A binder for this site has to cover a small nonpolar patch of valine, leucine, isoleucine and tyrosine while also satisfying the acidic side chains around it, which are costly to bury without a partner. The target is a VOC family protein from Bacillaceae, possibly just one domain of it.

Target sequence: MHLRMELFTNELEKTVQFYQKIIGLKLNRMNDTYAALSNDTVNIGIGTFDFLPDTHPLKARDLERLGIGVEIVIEVPDIEKKYNEIVESGYPLEAPLSEQAWGSIDFRLSDPNGYYIRLTEA

Starting design, an 89-residue minibinder: SSPAIRAFLRFDIPRTRRRIRNAPRTLREVEAQIAAGAVEIAAGTGSEEQQRERRALQQKRFEFRRFLIRRLPRLRRLLRMLQRMLAAQ

Folding the sequences together gives this model.
């Protein structure tokens, strides 16, 4: 059994750049309405809302907040290195690298759509 | 000896060793970035906003350096504790 996540956006190019350059996934294919990105363990599809029929339950209205109730957690093998790369890129963080009460370390950011991401050590 | 304790140690000892190895490498990179940033800040080039951005980045580097410095002895103490637990099995 495998998981693929589908994310929807009004900002396809920016969103692809984020998952490719900041998260570090491979761009496998892209057209005007869809992109597929992956690595050995993560599979993400990114689609435009224009592709969805108006009756689709995830069709966002103007100014709707995206990703409410979802946190994307990605385990990273060398989290200090990833953190340093992202800080040096200038991409804004929601929270800096810190130790959590349960003993793990993580940091937090949002993608260009507001999808909330926690990067944690593997 | 307990199978649950051995399973815990089987995962946590190698994981802790990896973390001890990785943090000093990253610390050296951050120290180099801090040194380069100090030169850039002293030069004082660019707009007022660009200069504020350089100082903000430099502050993030110092905070991260402090985090790495504090983390490494905690990891080493954890590794010694895990190794003593294994020796008692």
């Amino acid at each position: 059994m495998h998981l693929r996540m589908e994310l929807f956006t009004n900002e396809l190019e920016k969103t692809v750049q984020f998952y490719q350059k900041i998260i570090g996934l491979k761009l496998n294919r892209m057209n005007d309405t869809y992109a597929a990105l992956s690595n050995d363990t993560v599979n993400i599809g990114i689609g435009t809302f224009d592709f969805l029929p108006d009756t689709h339950p995830l069709k966002a209205r103007d100014l709707e907040r995206l990703g409410i109730g979802v946190e994307i957690v990605i385990e990273v093998p060398d989290i200090e290195k990833k953190y340093n790369e992202i800080v040096e890129s200038g991409y804004p963080l929601e929270a800096p690298l810190s130790e959590q009460a349960w003993g793990s370390i993580d940091f937090r950011l949002s993608d260009p759509n507001g999808y909330y991401i926690r990067l944690t050590e593997a | 000896s307990s199978p649950a304790i051995r399973a815990f140690l089987r995962f946590d000892i190698p994981r802790t060793r990896r973390r001890i190895r990785n943090a000093p490498r990253t610390l050296r990179e951050v120290e180099a970035q801090i040194a380069a940033g100090a030169v850039e800040i002293a030069a004082g080039t660019g707009s007022e906003e660009q200069q504020r951005e350089r100082r903000a980045l430099q502050q993030k580097r110092f905070e991260f350096r402090r985090f790495l410095i504090r983390r490494l002895p905690r990891l080493r103490r954890l590794l010694r504790m895990l190794q003593r637990m294994l020796a008692a099995q």

All structures here are computed, and each outcome comes from scoring a predicted interface, with nothing measured. Every candidate makes swaps in the parent, the best design so far. Residues belong to the binder unless marked as the target's.

## Candidate 1

Q: What happens with R18->K in helix 1, plus L57->I and L68->W in helix 2?

A: The candidate is far inferior by the score. In the parent, R18 hydrogen-bonds to the backbone of target A122, L57 rests on target V87, and L68 lies against target E80. The variant cannot be placed reliably on the target. Bulky tryptophan may crowd the interface, though the shorter lysine or the differently branched isoleucine could also contribute.

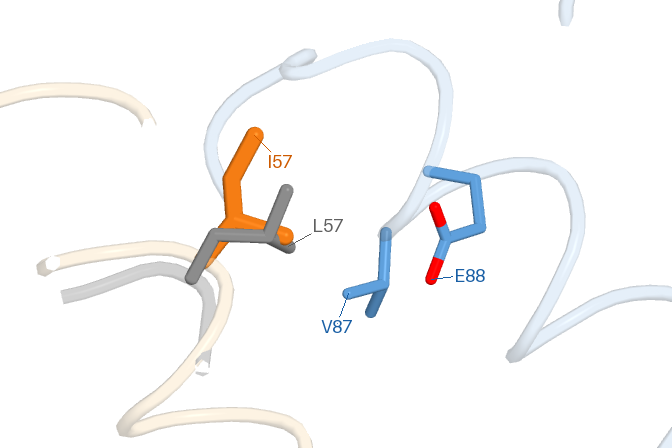
L57->I beside target V87 and E88, with the old side chain gray, the new one orange and the target's residues blue. These views use one predicted model apiece and draw its polar contacts as dashes; the text follows the consensus of the predictions, so the two can differ.

## Candidate 2

Q: How does the design respond to E29->N and F64->T?

A: The predicted effect is strongly negative. E29 in helix 1 only grazes target N84, whereas F64 in helix 2 nestles among target E80, Y83, N84 and L97. No dependable binding arrangement emerges after the swaps. The likelier cause is that small, polar threonine cannot fill the space of the phenyl ring.

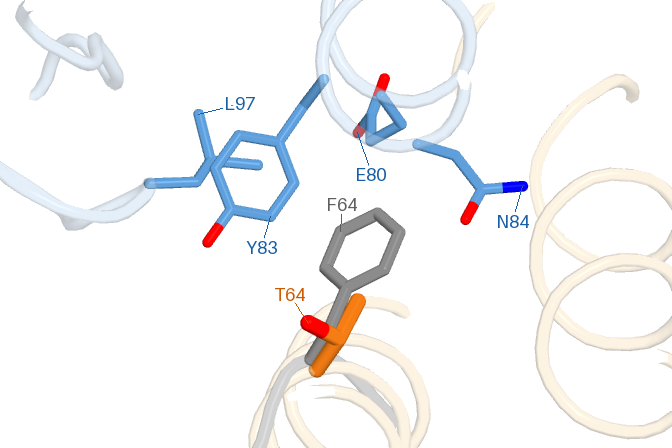
F64->T overlaid on the parent's pose, with target E80, Y83, N84 and L97.

## Candidate 3

Q: What comes of pairing Q33->L with F64->M?

A: By the score, this pair is far inferior. The parent's Q33, in helix 1, hydrogen-bonds to target N84 and leans on target E88. Leucine's side chain cannot form that bond, and flexible methionine lacks the flat face of F64. Either change could explain why the modelled placement becomes uncertain.

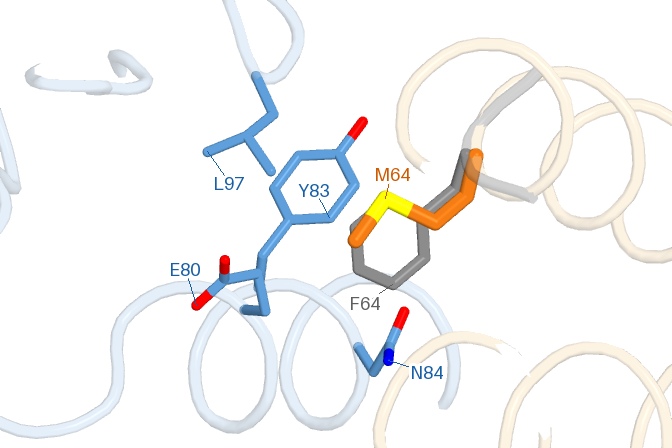
F64->M among target E80, Y83, N84 and L97.

## Candidate 4

Q: What do R15->P and R19->Y do in helix 1?

A: They have a large negative predicted effect. R15 hardly reaches target A122, but R19 hydrogen-bonds to that residue's backbone and lies along target E121, forming a salt bridge. The variant has no trustworthy docking position. Tyrosine removes the positive charge and proline may distort the helix, so both are plausible causes.

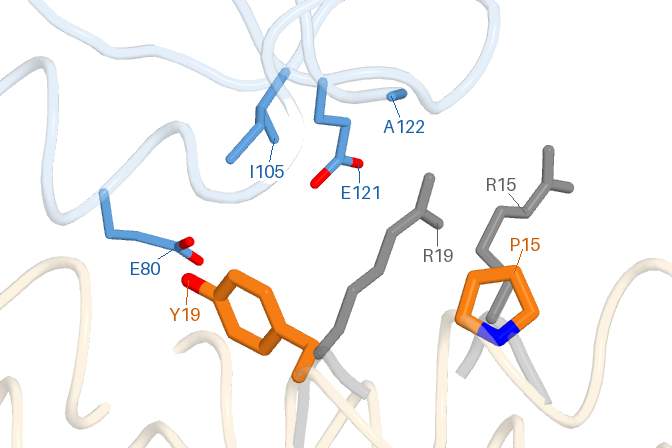
R19->Y and R15->P superimposed on the parent's pose, with target E80, I105, E121 and A122.

## Candidate 5

Q: How does F64->I fare alongside R77->A?

A: The result is far inferior by the score, and the starting design remains the parent. R77, in helix 2, has no lasting contact with the target, so suspicion falls on losing the F64 ring. Isoleucine is hydrophobic but branches near the backbone and may fit poorly. The predicted complex is too uncertain to show its contacts.

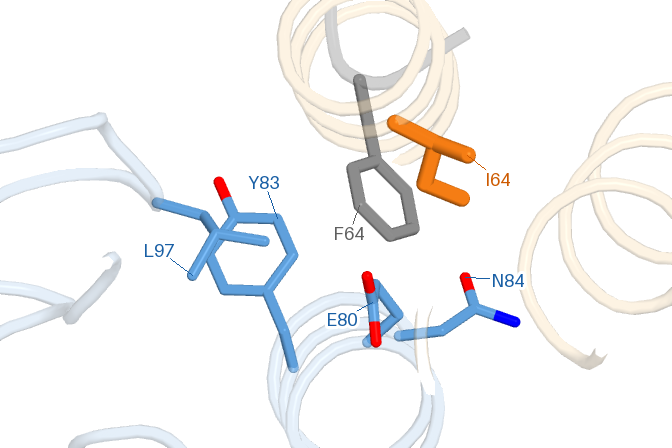
F64->I laid over the parent's pose, with target E80, Y83, N84 and L97.

## Candidate 6

Q: What follows from V39->A in helix 1, with E63->K and R74->K in helix 2?

A: The predicted effect is positive, and all three swaps pass into the new parent. K74 keeps the salt bridge that R74 makes with target E99, while positions 39 and 63 have no steady target contact before or after. The contacts therefore leave the gain unexplained, although E63->K makes the binder more positive, which may suit this acidic surface.

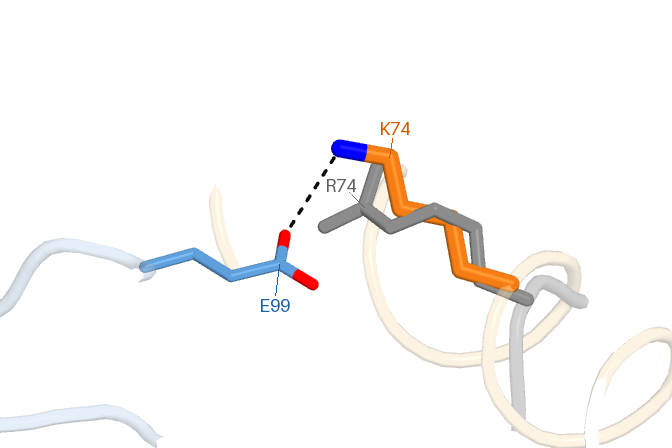
R74->K next to target E99.

## Candidate 7

Q: Where do I5->M, F11->R and L72->G take the design?

A: They leave it far inferior by the score. None of I5 and F11 in helix 1 or L72 in helix 2 consistently touches the target, yet the variant loses any reliable placement. The damage may lie within the binder, since glycine tends to destabilize helices and removing large nonpolar side chains can loosen a fold.

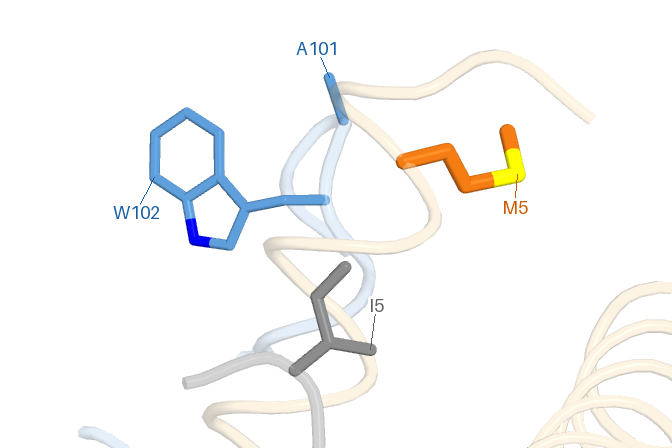
I5->M overlaid on the parent's pose, with target A101 and W102.

## Candidate 8

Q: What if F11->R comes with K74->R instead?

A: The predicted effect is negative, so the parent keeps F11 and K74. Position 11 makes no steady target contact in either form, and R74 pairs with target E99 just as K74 does, so the contacts offer no explanation. Because the complex holds together here, R11 alone probably does not account for candidate 7.

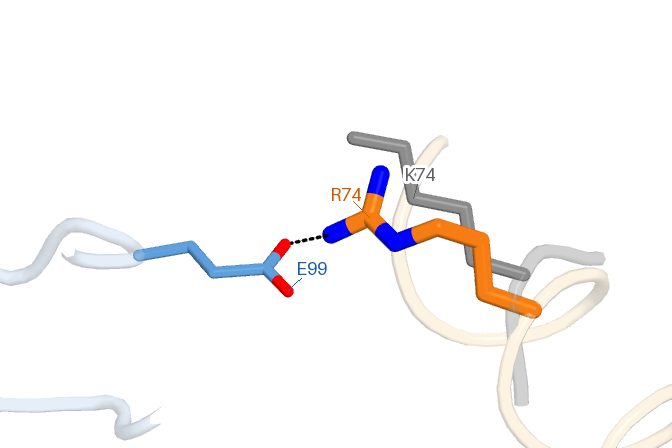
K74->R beside target E99.

## Candidate 9

Q: How do P24->A and Q33->S, both in helix 1, compare with the parent?

A: This candidate is superior by the score and becomes the parent. S33 gives up glutamine's hydrogen bond to target N84 and merely brushes target E88, so that bond appears dispensable. Position 24 stays out of regular contact with the target. Replacing proline with alanine may steady the helix, but neither swap is tested alone.

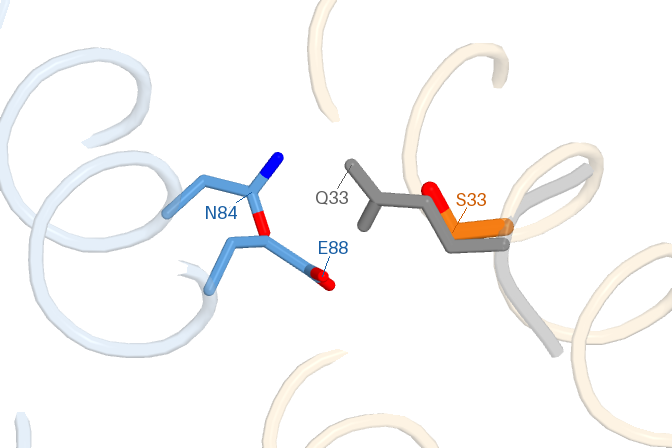
Q33->S with target N84 and E88.

## Candidate 10

Q: What is the effect of P73->V and L78->F in helix 2?

A: It is predicted to be positive, and both swaps are carried forward. Neither position engages the target steadily, before or after, so direct contacts do not explain the result. Removing proline might regularize the helix near R71 and K74, or phenylalanine might improve the binder's own packing.

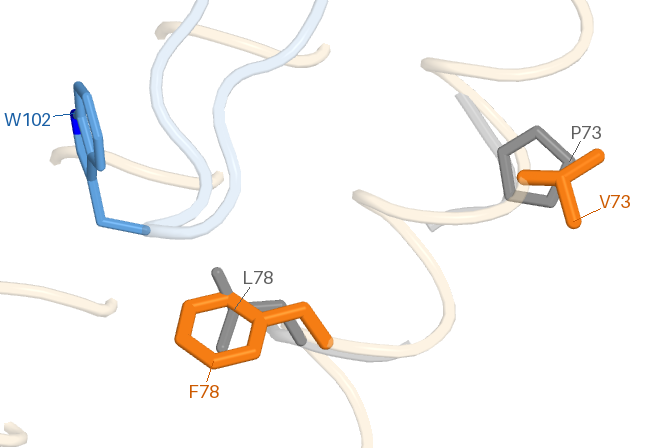
L78->F and P73->V with target W102.

## Candidate 11

Q: How does the design take I20->R with R66->A?

A: The predicted effect is about neutral, and the parent is retained. Position 20 in helix 1 and position 66 in helix 2 lack persistent target contacts with either side chain. One arginine is gained and another lost, which also leaves the net charge unchanged.

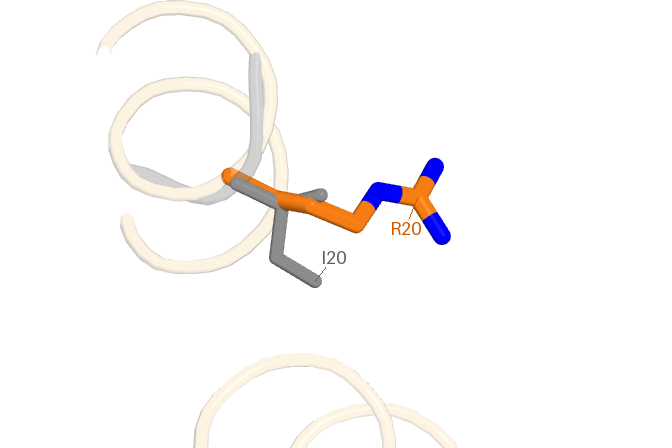
I20->R, with no target residue near enough to draw.

## Candidate 12

Q: What results from R71->Y and K74->H in helix 2?

A: The candidate is inferior by the score. R71 forms salt bridges with target E80 and E121 and lies against target I105. Y71 still meets target I105 and also touches target E99, but loses those bridges. H74 replaces the salt bridge to target E99 with a hydrogen bond, and R19 loses its bond to the backbone of target A122. Mostly neutral rings seem to be poor substitutes for positive charges among these carboxylates.

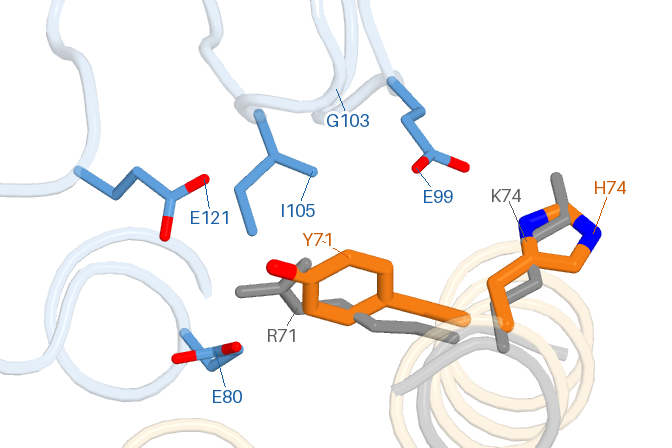
R71->Y and K74->H with target E80, E99, G103, I105 and E121.

## Candidate 13

Q: What happens when D12->Q in helix 1 joins R65->E in helix 2?

A: Candidate and parent are roughly level by the score, so neither swap is kept. Neither the old nor the new residues hold a contact with the target. Even a charge reversal is tolerated in this pairing, suggesting that the location of a charge matters.

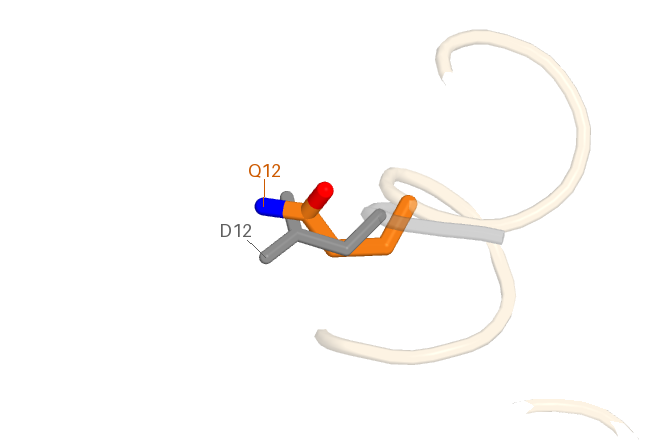
D12->Q, with no target residue within drawing distance.

## Candidate 14

Q: How do A23->S, E29->L and R61->K play out together?

A: Their predicted effect is strongly negative. In helix 1, S23 turns a faint touch on target E80 into a hydrogen bond, while L29 loses a marginal contact with target N84. In helix 2, K61 preserves the salt bridge to target E88, which also gains a hydrogen bond from S33. These contacts do not account for the drop, and they show that added hydrogen bonds need not improve a design.

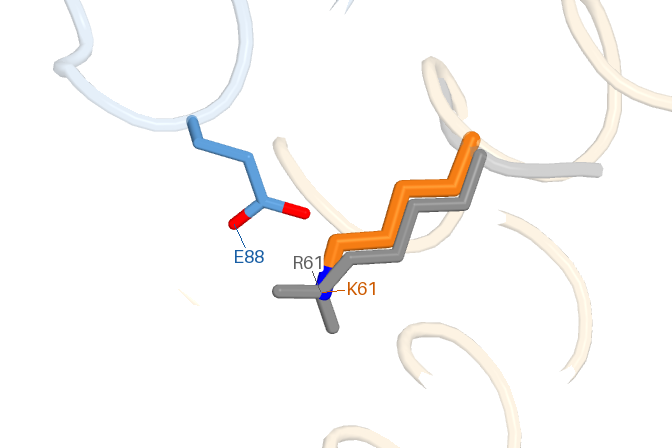
R61->K beside target E88.

## Candidate 15

Q: What does combining R61->I with F64->I do?

A: It yields a design far inferior by the score. I61 scarcely reaches target E88, and the salt bridge is gone. I64 sits against target Y83 and V87, losing the ring's contacts with target E80, N84 and L97. A new hydrogen bond from N22 to the backbone of target P77 apparently cannot offset the lost charge pairing and packing.

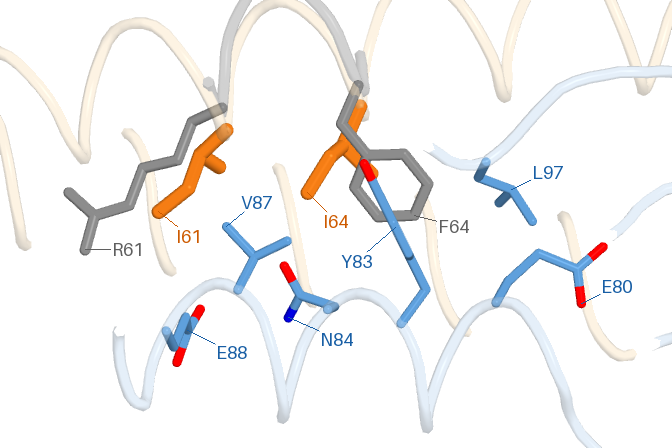
F64->I and R61->I with target E80, Y83, N84, V87, E88 and L97.

## Candidate 16

Q: How does N22->L in helix 1 fare with L68->R in helix 2?

A: The predicted effect is large and negative, so the parent stands. There, N22 rests against target D78 and L68 against target E80, but the variant cannot be positioned with confidence. Arginine might seem a natural partner for glutamate, yet like tryptophan it may be too large for position 68. Nonpolar leucine beside target D78 could also be responsible.

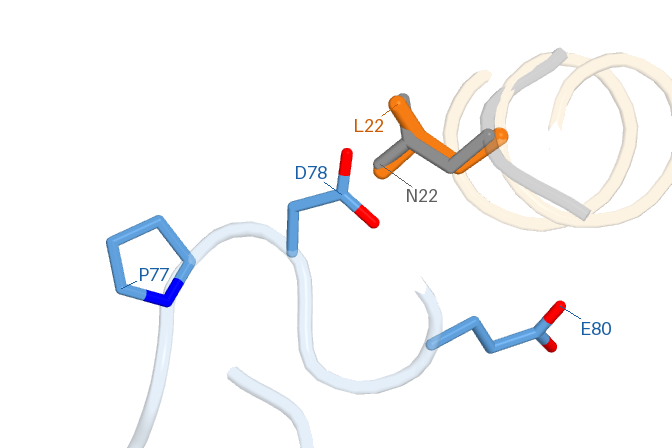
N22->L with target P77, D78 and E80.

## The design and its target

Candidate 10 is the best design overall, far superior to the start by the score and with a confidently predicted interface. It carries P24->A, Q33->S, V39->A, E63->K, P73->V, R74->K and L78->F.

Final sequence: SSPAIRAFLRFDIPRTRRRIRNAARTLREVEASIAAGAAEIAAGTGSEEQQRERRALQQKRFKFRRFLIRRLVKLRRFLRMLQRMLAAQ

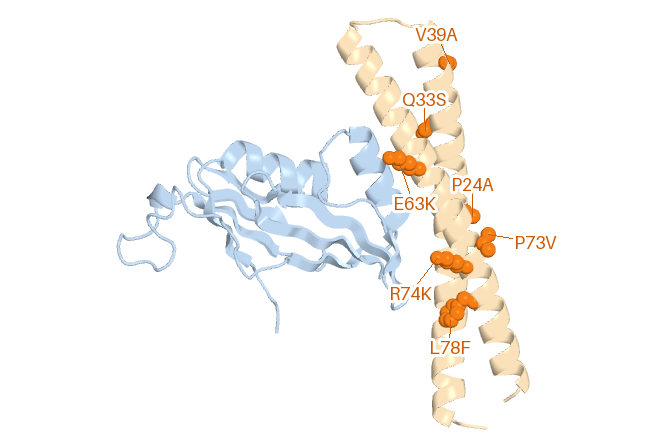
The whole final complex, with the target pale blue, the binder pale orange and side chains that differ from the start as orange spheres.

The predictions favor a nonpolar face on helix 2. F64 sets its ring among target E80, Y83, N84 and L97, while F67, never swapped, covers target L97, S98 and I105. L68 meets target E80, and L57 and K60 lie against target V87.

Around that face, they favor long, positively charged side chains: R19 for target E121, R25 for target D78, R61 for target E88, R71 for target E80 and E121, and K74 for target E99. Smaller polar residues, N22 and T26, rest on target D78 and E80 respectively.

The predictions disfavor designs that replace the ring at 64, enlarge 68, neutralize the salt-bridging residues, or put proline or glycine into a helix, although each of these lessons comes from combined swaps. The favored designs preserve the aromatic packing and charge pairs while changing their surroundings, including replacing prolines within the helices.